# Meeting an Aromatic Strand: A Minibinder on a Cold Shock Protein

A tryptophan gives this site its character. It sits on a strand of the target, a CspA family cold shock protein from Parvularcula, with a lysine just before it in the sequence and phenylalanine, tyrosine and histidine on the strands around it. Proteins of this family typically use such surface aromatics to hold single-stranded nucleic acids. Here the partner is a 63-residue minibinder built mainly from two helices. Its structures, like every verdict on its binding below, are computed by prediction models; none has been measured in a laboratory.

Target sequence: MGEGVFAGSDRTGSGDEPREVRGTVKWFDQTKGYGFITPDDGGSDIMIHSSCLRSSGVENPEEGDAITCEAIRRDKGLQATKILNLTCSEKRPVPSQIPPRDLPDGPLTTVTVKWFSRAKGYGFLQEEGSSEDIFVHMETVRAGGFSELETGQRLDASLVRGPKGWMAKAVAPHRAH

Starting binder: GEKLTASEFEAMMAFMYYMYYMYYELRRRGESRDALRYYRRYLRFFDELFDEFERNPDEFFPQ

In silico complex, binder last:
């Protein structure tokens, strides 16, 4: 069996030794300073940050370039730590627009709108009895059936905990229980 | 509201990490094209995040 198979279920580990991965640059945005590699073996995509490029002496990776890197597992995925080889290509793939349809909503809890800005496209909610802020994006607001939110408006939300903060995964009109 | 509080910034980062998680989860399931929609949302939002950094750089990196 092949040595070096990169199993997707190992993403939760930390402190693992770097692994050599061959793949293709999916895209890299020089202005934002990061991009991704699609592994040849079909494993999880690997993030490249501009700091990794600079430390490896590599410039301007482009979509379709063949690349070999060392990668480690982080909390939320794989990250390149060193670029071993980069070979230019002229391919330019076009990404799909189809969103996942079956993401489950979790239990809902009552929140109030702290503030929301249509100009920025986001805002913040707060759970009753808590001073912790909860981020909400306009796409989530629209998916919940709202065109905008007003300060003090009560609604129901399913929440996700990040490393240090909260976000709303879904919102819905408030329902008394 | 021209600048985010530290608490608001941390909540904004939770959204960033969720988009990243969804991209990896869908990629793991073999739904790479669907996963790219999450990653393009992440990219657009990354610009918004940097705009907030430029307004209040010292307040967003207190560590």
């Amino acid at each position: 069996m092949g040595e070096g198979v990169f199993a997707g279920s190992d993403r939760t580990g930390s402190g693992d030794e770097p692994r050599e991965v061959r793949g293709t640059v999916k895209w890299f945005d020089q202005t934002k300073g990061y991009g991704f590699i699609t592994p040849d073996d079909g494993g999880s995509d690997i993030m490249i940050h501009s700091s990794c490029l600079r430390s490896s002496g590599v410039e301007n990776p482009e979509e379709g370039d063949a690349i070999t890197c060392e990668a480690i597992r982080r909390d939320k995925g794989l990250q390149a730590t060193k670029i071993l080889n980069l070979t230019c290509s002229e391919k330019r793939p076009v990404p799909s627009q189809i969103p996942p349809r079956d993401l489950p909503d979790g239990p809902l809890t009552t929140v109030t709108v702290k503030w929301f800005s249509r100009a920025k496209g986001y805002g913040f909610l707060q759970e009753e009895g808590s001073s912790e802020d909860i981020f909400v994006h306009m796409e989530t607001v629209r998916a919940g059936g709202f065109s905008e939110l007003e300060t003090g408006q009560r609604l129901d939300a399913s929440l996700v905990r990040g490393p240090k903060g909260w976000m709303a995964k879904a919102v819905a009109p408030h329902r008394a229980h | 509201g021209e600048k985010l509080t530290a608490s608001e910034f941390e909540a904004m980062m939770a959204f960033m990490y969720y988009m990243y998680y969804m991209y990896y989860e869908l990629r793991r399931r073999g739904e790479s094209r669907d996963a790219l929609r999450y990653y393009r949302r992440y990219l657009r939002f990354f610009d918004e995040l940097f705009d907030e950094f430029e307004r209040n750089p010292d307040e967003f990196f207190p560590q």

The tryptophan is Trp115. In the starting model, the binder's Leu4 and Glu8 both reach it, and Glu8 also forms a salt bridge with the target's Lys114. Further along helix 1, the binder's Phe15 covers target residues Phe135, His137 and Met167.

## Helix 1 across the strands

The first mutant carries Phe15→Trp and Glu10→Gly. Phe15 packs against target Phe135, His137 and Met167, while Glu10 rests on target Lys164. This mutant is expected to be a weaker binder than the starting design, which stays the current lead. The model does not settle on a reliable placement, so new contacts cannot be read. Tryptophan's extra bulk may be hard to fit at position 15, though the paired mutation leaves this open.

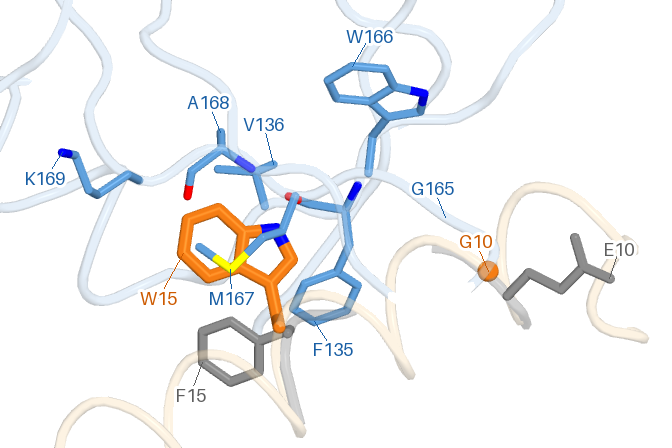
Phe15→Trp and Glu10→Gly laid onto the earlier pose, with old side chains gray, new ones orange and target residues, including Phe135, Trp166 and Met167, blue. Throughout, dashed lines are the polar contacts of just the one model drawn; the description keeps to bonds found in a majority of the models.

The next mutant combines Glu8→Ala with Arg28→Glu. Glu8 pairs with target Lys114, hydrogen-bonds to Trp115 and packs near Phe124 and Asp133; Arg28 has no steady target contact. The pair is predicted to diminish binding, and the lead is unchanged. Its pose is uncertain, but alanine cannot supply the negative charge that faces Lys114, a plausible cause.

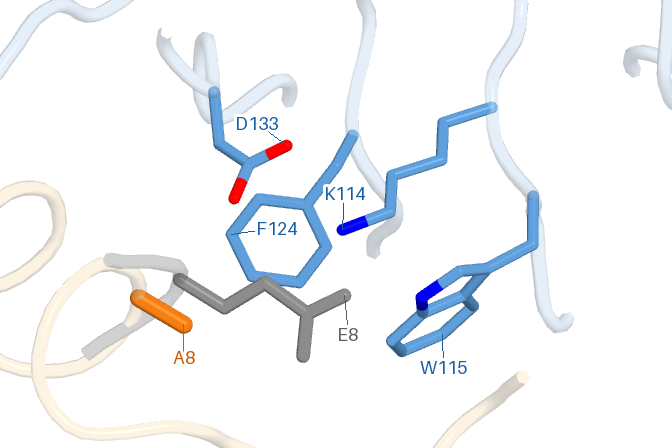
Glu8→Ala laid onto the earlier pose, beside target Lys114, Trp115, Phe124 and Asp133.

Glu8 changes again in a mutant with Glu8→Leu and Glu10→Ile, which replaces two acids, one at Lys114 and one at Lys164, with greasy side chains. It too is expected to be a weaker binder, and the lead holds. No dependable contacts emerge from the model. Leucine is larger than alanine but equally uncharged, so the lost attraction to lysine remains the likelier explanation.

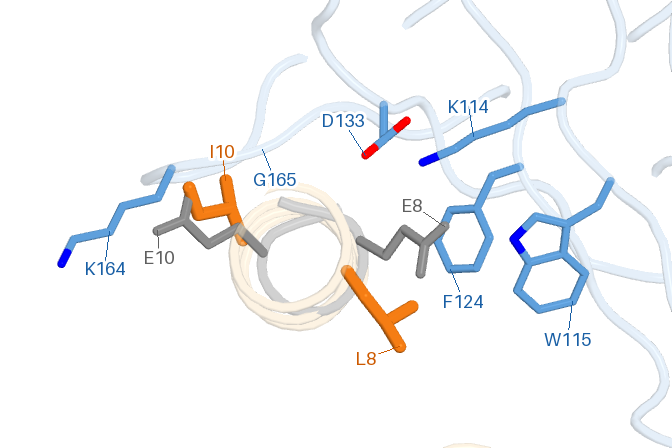
Glu8→Leu and Glu10→Ile laid onto the earlier pose, near target Lys114, Trp115, Phe124, Asp133 and Lys164.

Phe15→Glu comes with Tyr24→Met. Phe15 sits on the Phe135, His137 and Met167 patch; Tyr24 has no steady contact with the target. Binding is predicted to diminish, leaving the lead in place. The new arrangement is unresolved, but a charged side chain probably suits this largely nonpolar patch poorly.

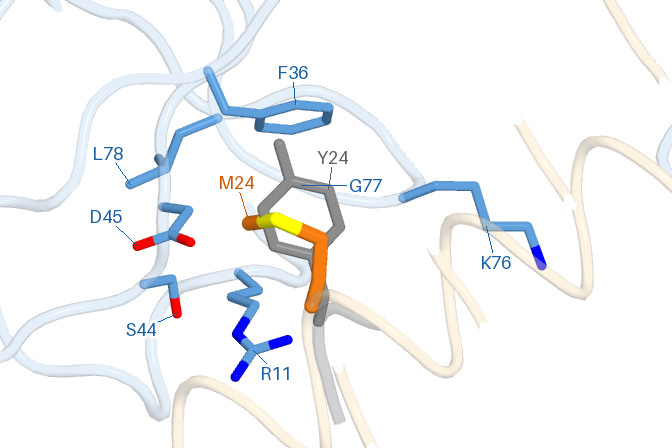
Tyr24→Met laid onto the earlier pose, with target residues including Phe36, Asp45 and Lys76.

## The Lys120 edge and the outer faces

One mutant makes four mutations: Glu2→Gly, Leu26→Ala, Glu48→Asn and Glu52→Tyr. Glu52 forms a salt bridge with target Lys120, Glu2 and Glu48 only graze that same lysine, and Leu26 has no steady contact. Together they are expected to give a weaker binder, so the lead stands. The model offers no trustworthy new pose. Three acids near one lysine are lost, which may weaken the attraction, but no single mutation can be blamed.

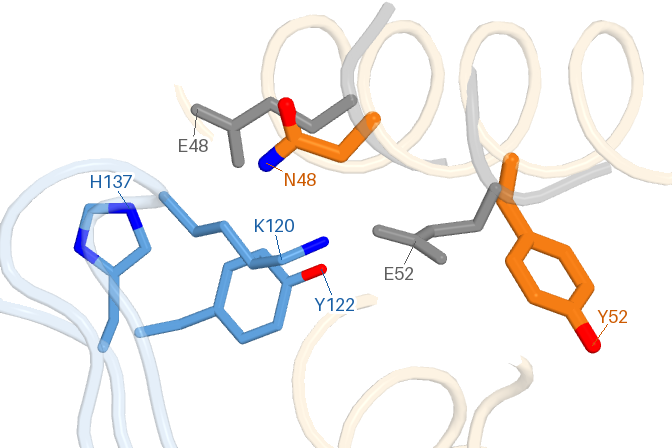
Glu48→Asn and Glu52→Tyr laid onto the earlier pose, near target Lys120, Tyr122 and His137.

Tyr21→His and Arg40→Lys come next, at two positions without steady target contacts in the lead. The mutant is predicted to bind less well, and the lead is kept. With no old contacts to lose and no reliable new ones, the interface does not explain the result.

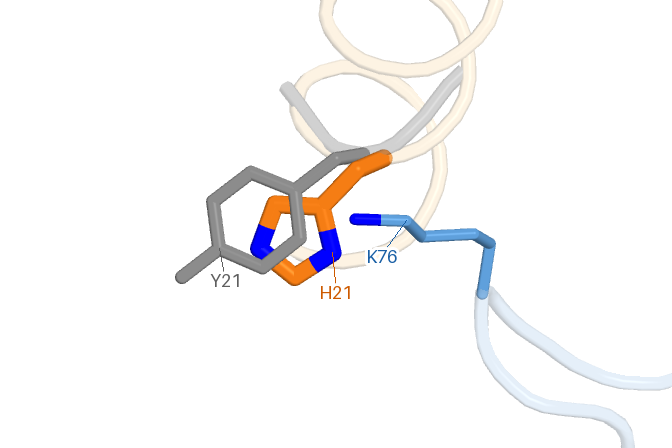
Tyr21→His laid onto the earlier pose, with target Lys76.

## The leading loop and the middle of helix 1

Leu4→Gln is paired with Asp34→Leu. Leu4, in the loop before helix 1, packs on target Trp115 and Phe124, whereas Asp34 touches nothing steadily. This mutant is expected to be a weaker binder; the lead remains. Its contacts are not confidently modelled, but a polar amide is probably a poorer match than leucine for two aromatic rings.

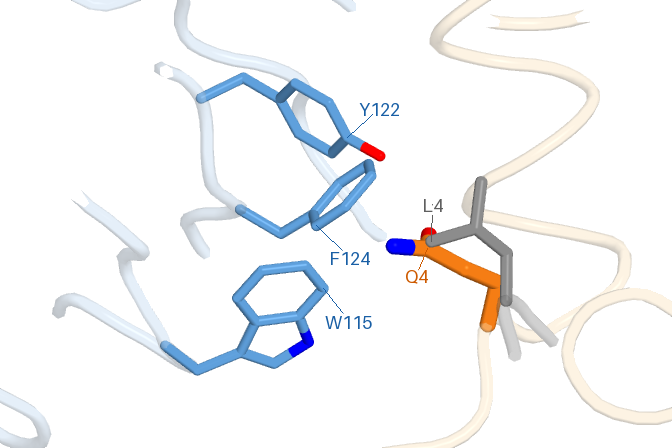
Leu4→Gln laid onto the earlier pose, beside target Trp115, Tyr122 and Phe124.

In the next mutant, Ala14→Arg and Tyr18→Arg stand one helical turn apart. Ala14 nestles against target Gly165, Trp166 and Met167; Tyr18 packs on Met167. The double mutation is predicted to diminish binding, and the lead does not move. The pose is unclear. Two long, positively charged side chains probably sit badly where a small residue and an aromatic one lay, with target Lys164 nearby.

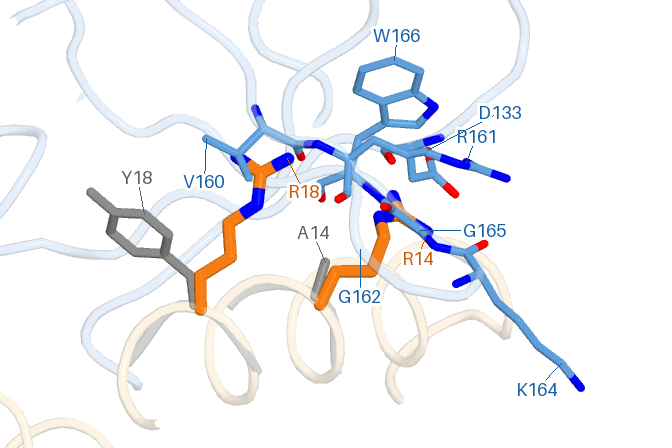
Tyr18→Arg and Ala14→Arg laid onto the earlier pose, near target Asp133, Lys164, Gly165 and Trp166.

Leu4→Ile and Phe15→Leu are both conservative swaps at packing positions, one at Trp115 and Phe124, the other at Phe135, His137 and Met167. Even so, the mutant is expected to be a weaker binder, and the lead is retained. No firm contacts can be assigned. Losing the aromatic ring at position 15 may matter, but the two mutations cannot be separated.

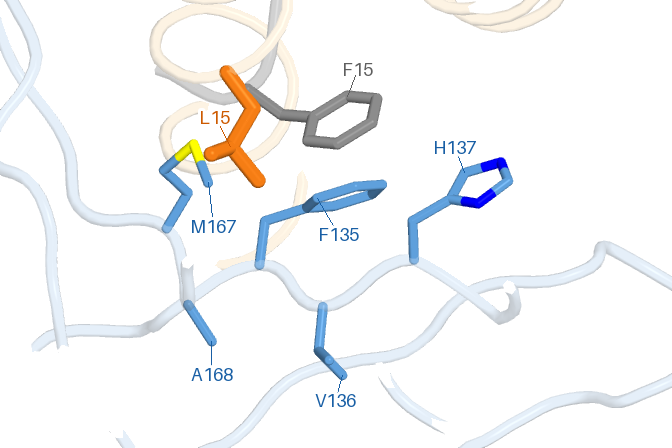
Phe15→Leu laid onto the earlier pose, near target Phe135, His137 and Met167.

## Helix 2 and the Tyr122 patch

Attention passes to helix 2 with Leu43→Arg and Glu48→Lys. Leu43 has no steady target contact, and Glu48 only brushes target Lys120. This mutant is predicted to boost binding and becomes the current lead. Neither new side chain holds a steady contact, although the whole pose shifts. The contacts do not explain the gain.

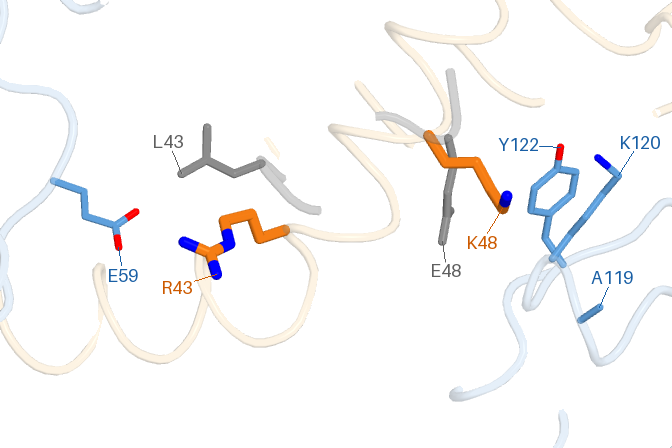
Leu43→Arg and Glu48→Lys, with the old binder laid onto the new pose, near target Glu59, Lys120 and Tyr122.

Built on that lead, the next mutant has Met12→Leu, Tyr42→Met, Arg43→Lys and Phe45→Trp. Met12 packs on target Tyr122 and Phe135, Tyr42 on His137, and Phe45 on all three; Arg43 is free of the target. The set is expected to be a stronger binder and takes over as lead. Leu12 and Trp45 keep their predecessors' contacts, Met42 adds target Glu139, and Lys43 stays free. The pose shifts again, and the binder's Tyr24 side chain now hydrogen-bonds to the backbone of target Ser89. Tryptophan's broader aromatic surface may help, but credit belongs to the group.

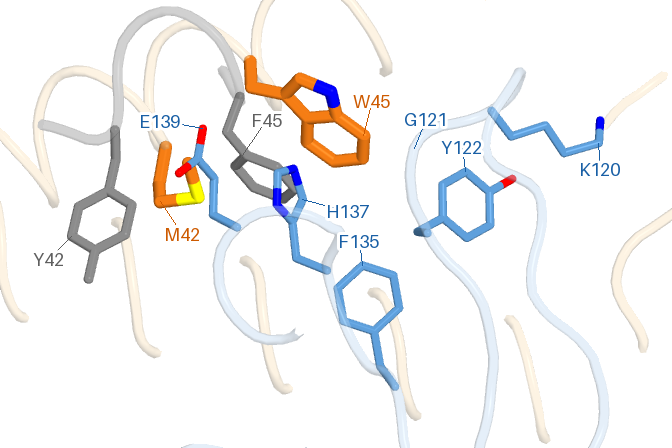
Phe45→Trp and Tyr42→Met near target Tyr122, Phe135, His137 and Glu139.

A further four-part mutant has Glu8→Lys, Leu12→Val, Phe15→Met and Trp45→Ile. It alters the residue paired with target Lys114 and three that pack around Tyr122, Phe135, His137 and Met167. It is predicted to diminish binding by a wide margin, so the lead is untouched. The pose is not dependable. Lysine at position 8 would put like charge beside Lys114, a likely penalty, while the other three mutations trim or remove packing groups.

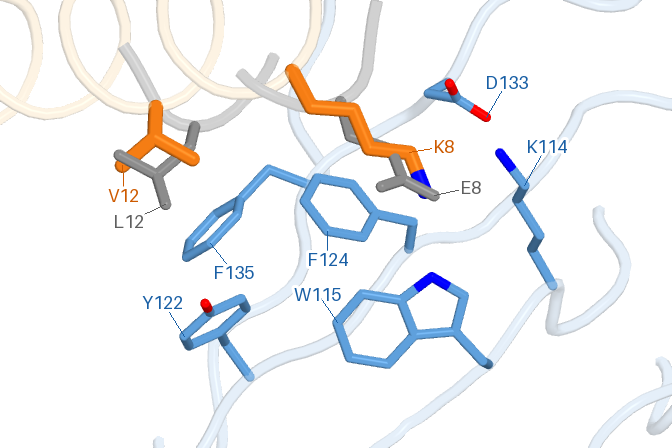
Glu8→Lys and Leu12→Val laid onto the earlier pose, near target Lys114, Trp115, Tyr122 and Asp133.

## Glu8 and its neighbors

Glu8→Met now joins Phe15→Tyr, at the Lys114 and Trp115 corner and on the Phe135 patch respectively. The mutant is expected to be a far weaker binder, and the lead persists. Here the contacts are visible: Tyr15 keeps all of Phe15's partners, and Met8 still packs and keeps its backbone hydrogen bond to target Asp133, but the salt bridge to Lys114 and the hydrogen bond to Trp115 are gone. That loss of charge and polarity is the clearest candidate, though Tyr15's added hydroxyl could also contribute.

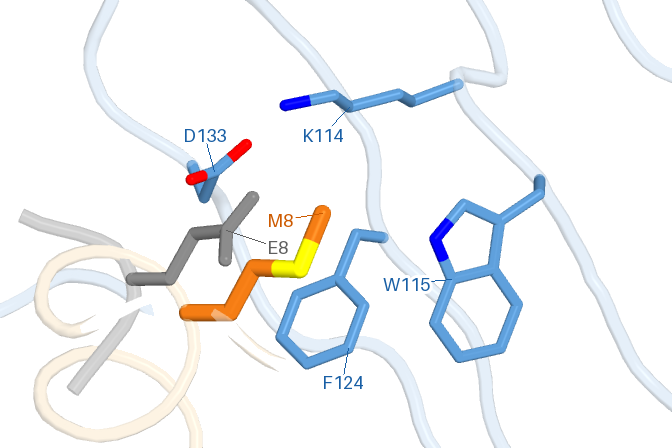
Glu8→Met beside target Lys114, Trp115, Phe124 and Asp133.

Glu8→Trp is combined with Met42→Arg, the latter replacing a side chain that packs on target His137 and Glu139. Binding is again predicted to fall sharply, and the lead stays. The new contacts are uncertain. Tryptophan brings aromatic surface to position 8 but no negative charge for Lys114, consistent with the other replacements there.

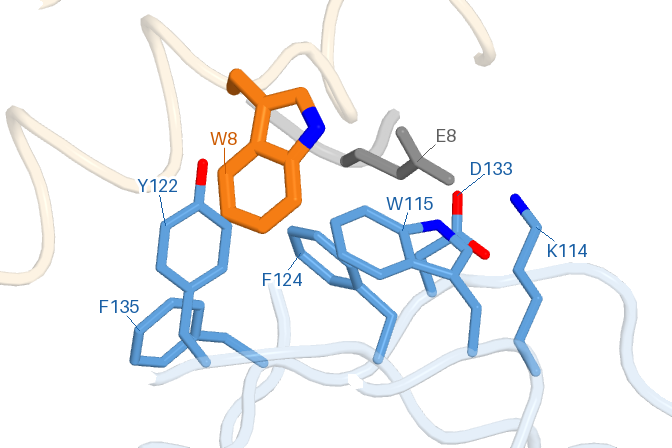
Glu8→Trp laid onto the earlier pose, near target Lys114, Trp115, Phe124 and Asp133.

## The chain ends and the Gly162 loop

Glu10→Gly returns, this time with Phe60→Tyr. Glu10 now barely meets target Lys164, and Phe60, in the closing loop, has no steady contact. This mutant is expected to be a much stronger binder and becomes the lead. Gly10 touches Lys164 as lightly as before, while Tyr60 packs on target Lys120. The binder's Glu2 gains packing on Trp115 and a backbone hydrogen bond to Lys120. Tyrosine, both aromatic and polar, may suit a lysine better than phenylalanine does, but glycine's share is unknown.

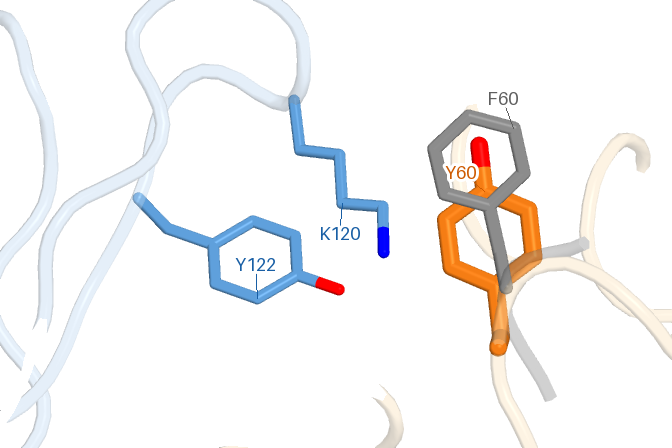
Phe60→Tyr near target Lys120 and Tyr122.

Arg33→Val and Phe46→Thr follow on helix 2. Arg33 lightly touches target Glu59 and Asn60; Phe46 packs on Phe135. The mutant is predicted to diminish binding, and the lead stands. Neither new side chain holds a steady contact, and Glu2 loses its links to Trp115 and Lys120 as the pose shifts. Swapping an aromatic ring for small, polar threonine probably costs packing on Phe135.

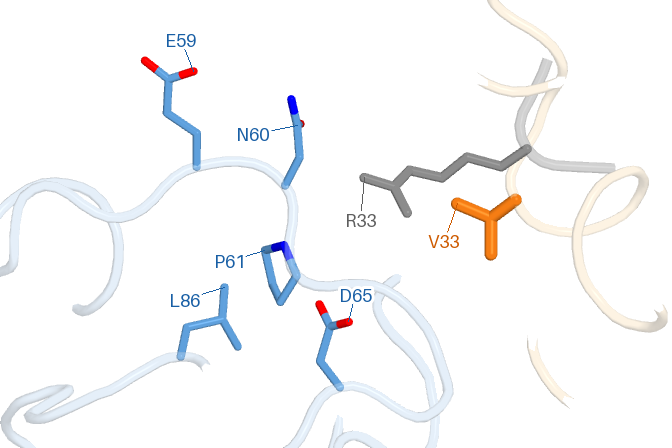
Arg33→Val near target Glu59, Asn60 and Asp65.

Glu2→His and Ala14→Ser form the next mutant. Glu2 packs on target Trp115 and bonds through its backbone to Lys120; Ala14 packs on Lys164. The pair is expected to be a stronger binder and takes the lead. His2 preserves both of Glu2's contacts. Ser14 packs on target Gly162, and its side chain hydrogen-bonds to the backbone of Lys164 and Gly165. A small, polar residue plausibly suits this spot, though the two mutations were not separated.

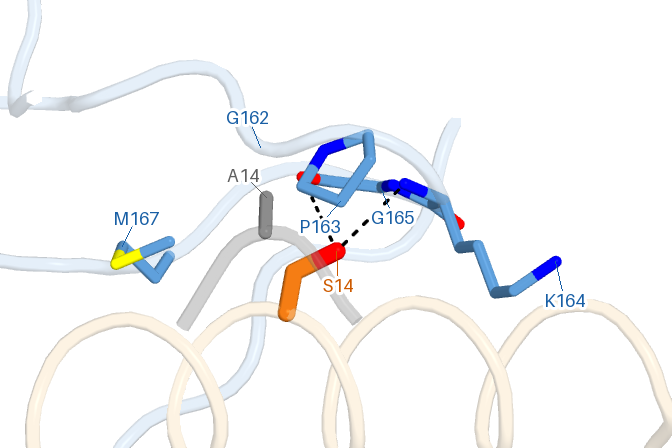
Ala14→Ser near target Gly162, Lys164, Gly165 and Met167.

This last mutant is the best overall, predicted to bind far more strongly than the starting design.

Final binder: GHKLTASEFGALMSFMYYMYYMYYELRRRGESRDALRYYRRMKRWFDKLFDEFERNPDEYFPQ

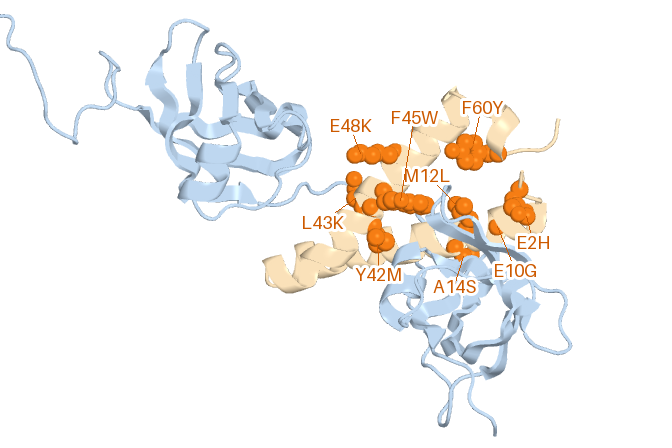
The whole final complex, with the target pale blue, the binder pale orange and side chains that differ from the start shown as orange spheres.

## What this target wants from a binder

The predictions favor an acid at binder position 8, facing target Lys114 and Trp115. Alanine, leucine, lysine, methionine and tryptophan all came out weaker there, though always with a companion mutation. They also favor phenylalanine at position 15, over Phe135, His137 and Met167: tryptophan, glutamate, leucine, methionine and tyrosine all fared worse, again never alone.

Around these, the favored pattern is leucine at position 4 against the aromatic strand, and Leu12, Met42 and Trp45 around Tyr122 and His137, a set supported as a group. Phe46 adds packing on Phe135. Position 14 appears to want something small, with serine able to reach the backbone of the Gly162 to Gly165 loop. At the Lys120 edge, Tyr60 is a promising partner. In the final model, the binder's arginines 27, 40, 41 and 44 also meet target acids Asp65, Glu62 and Glu139, though the tested mutations say little about their worth.

What the predictions advise against is removing the negative charge at position 8, placing charge in the Phe15 patch, or crowding positions 14 and 18 with arginines. The gain from Leu43→Arg with Glu48→Lys remains a caution: some predicted improvements have no explanation in the contacts.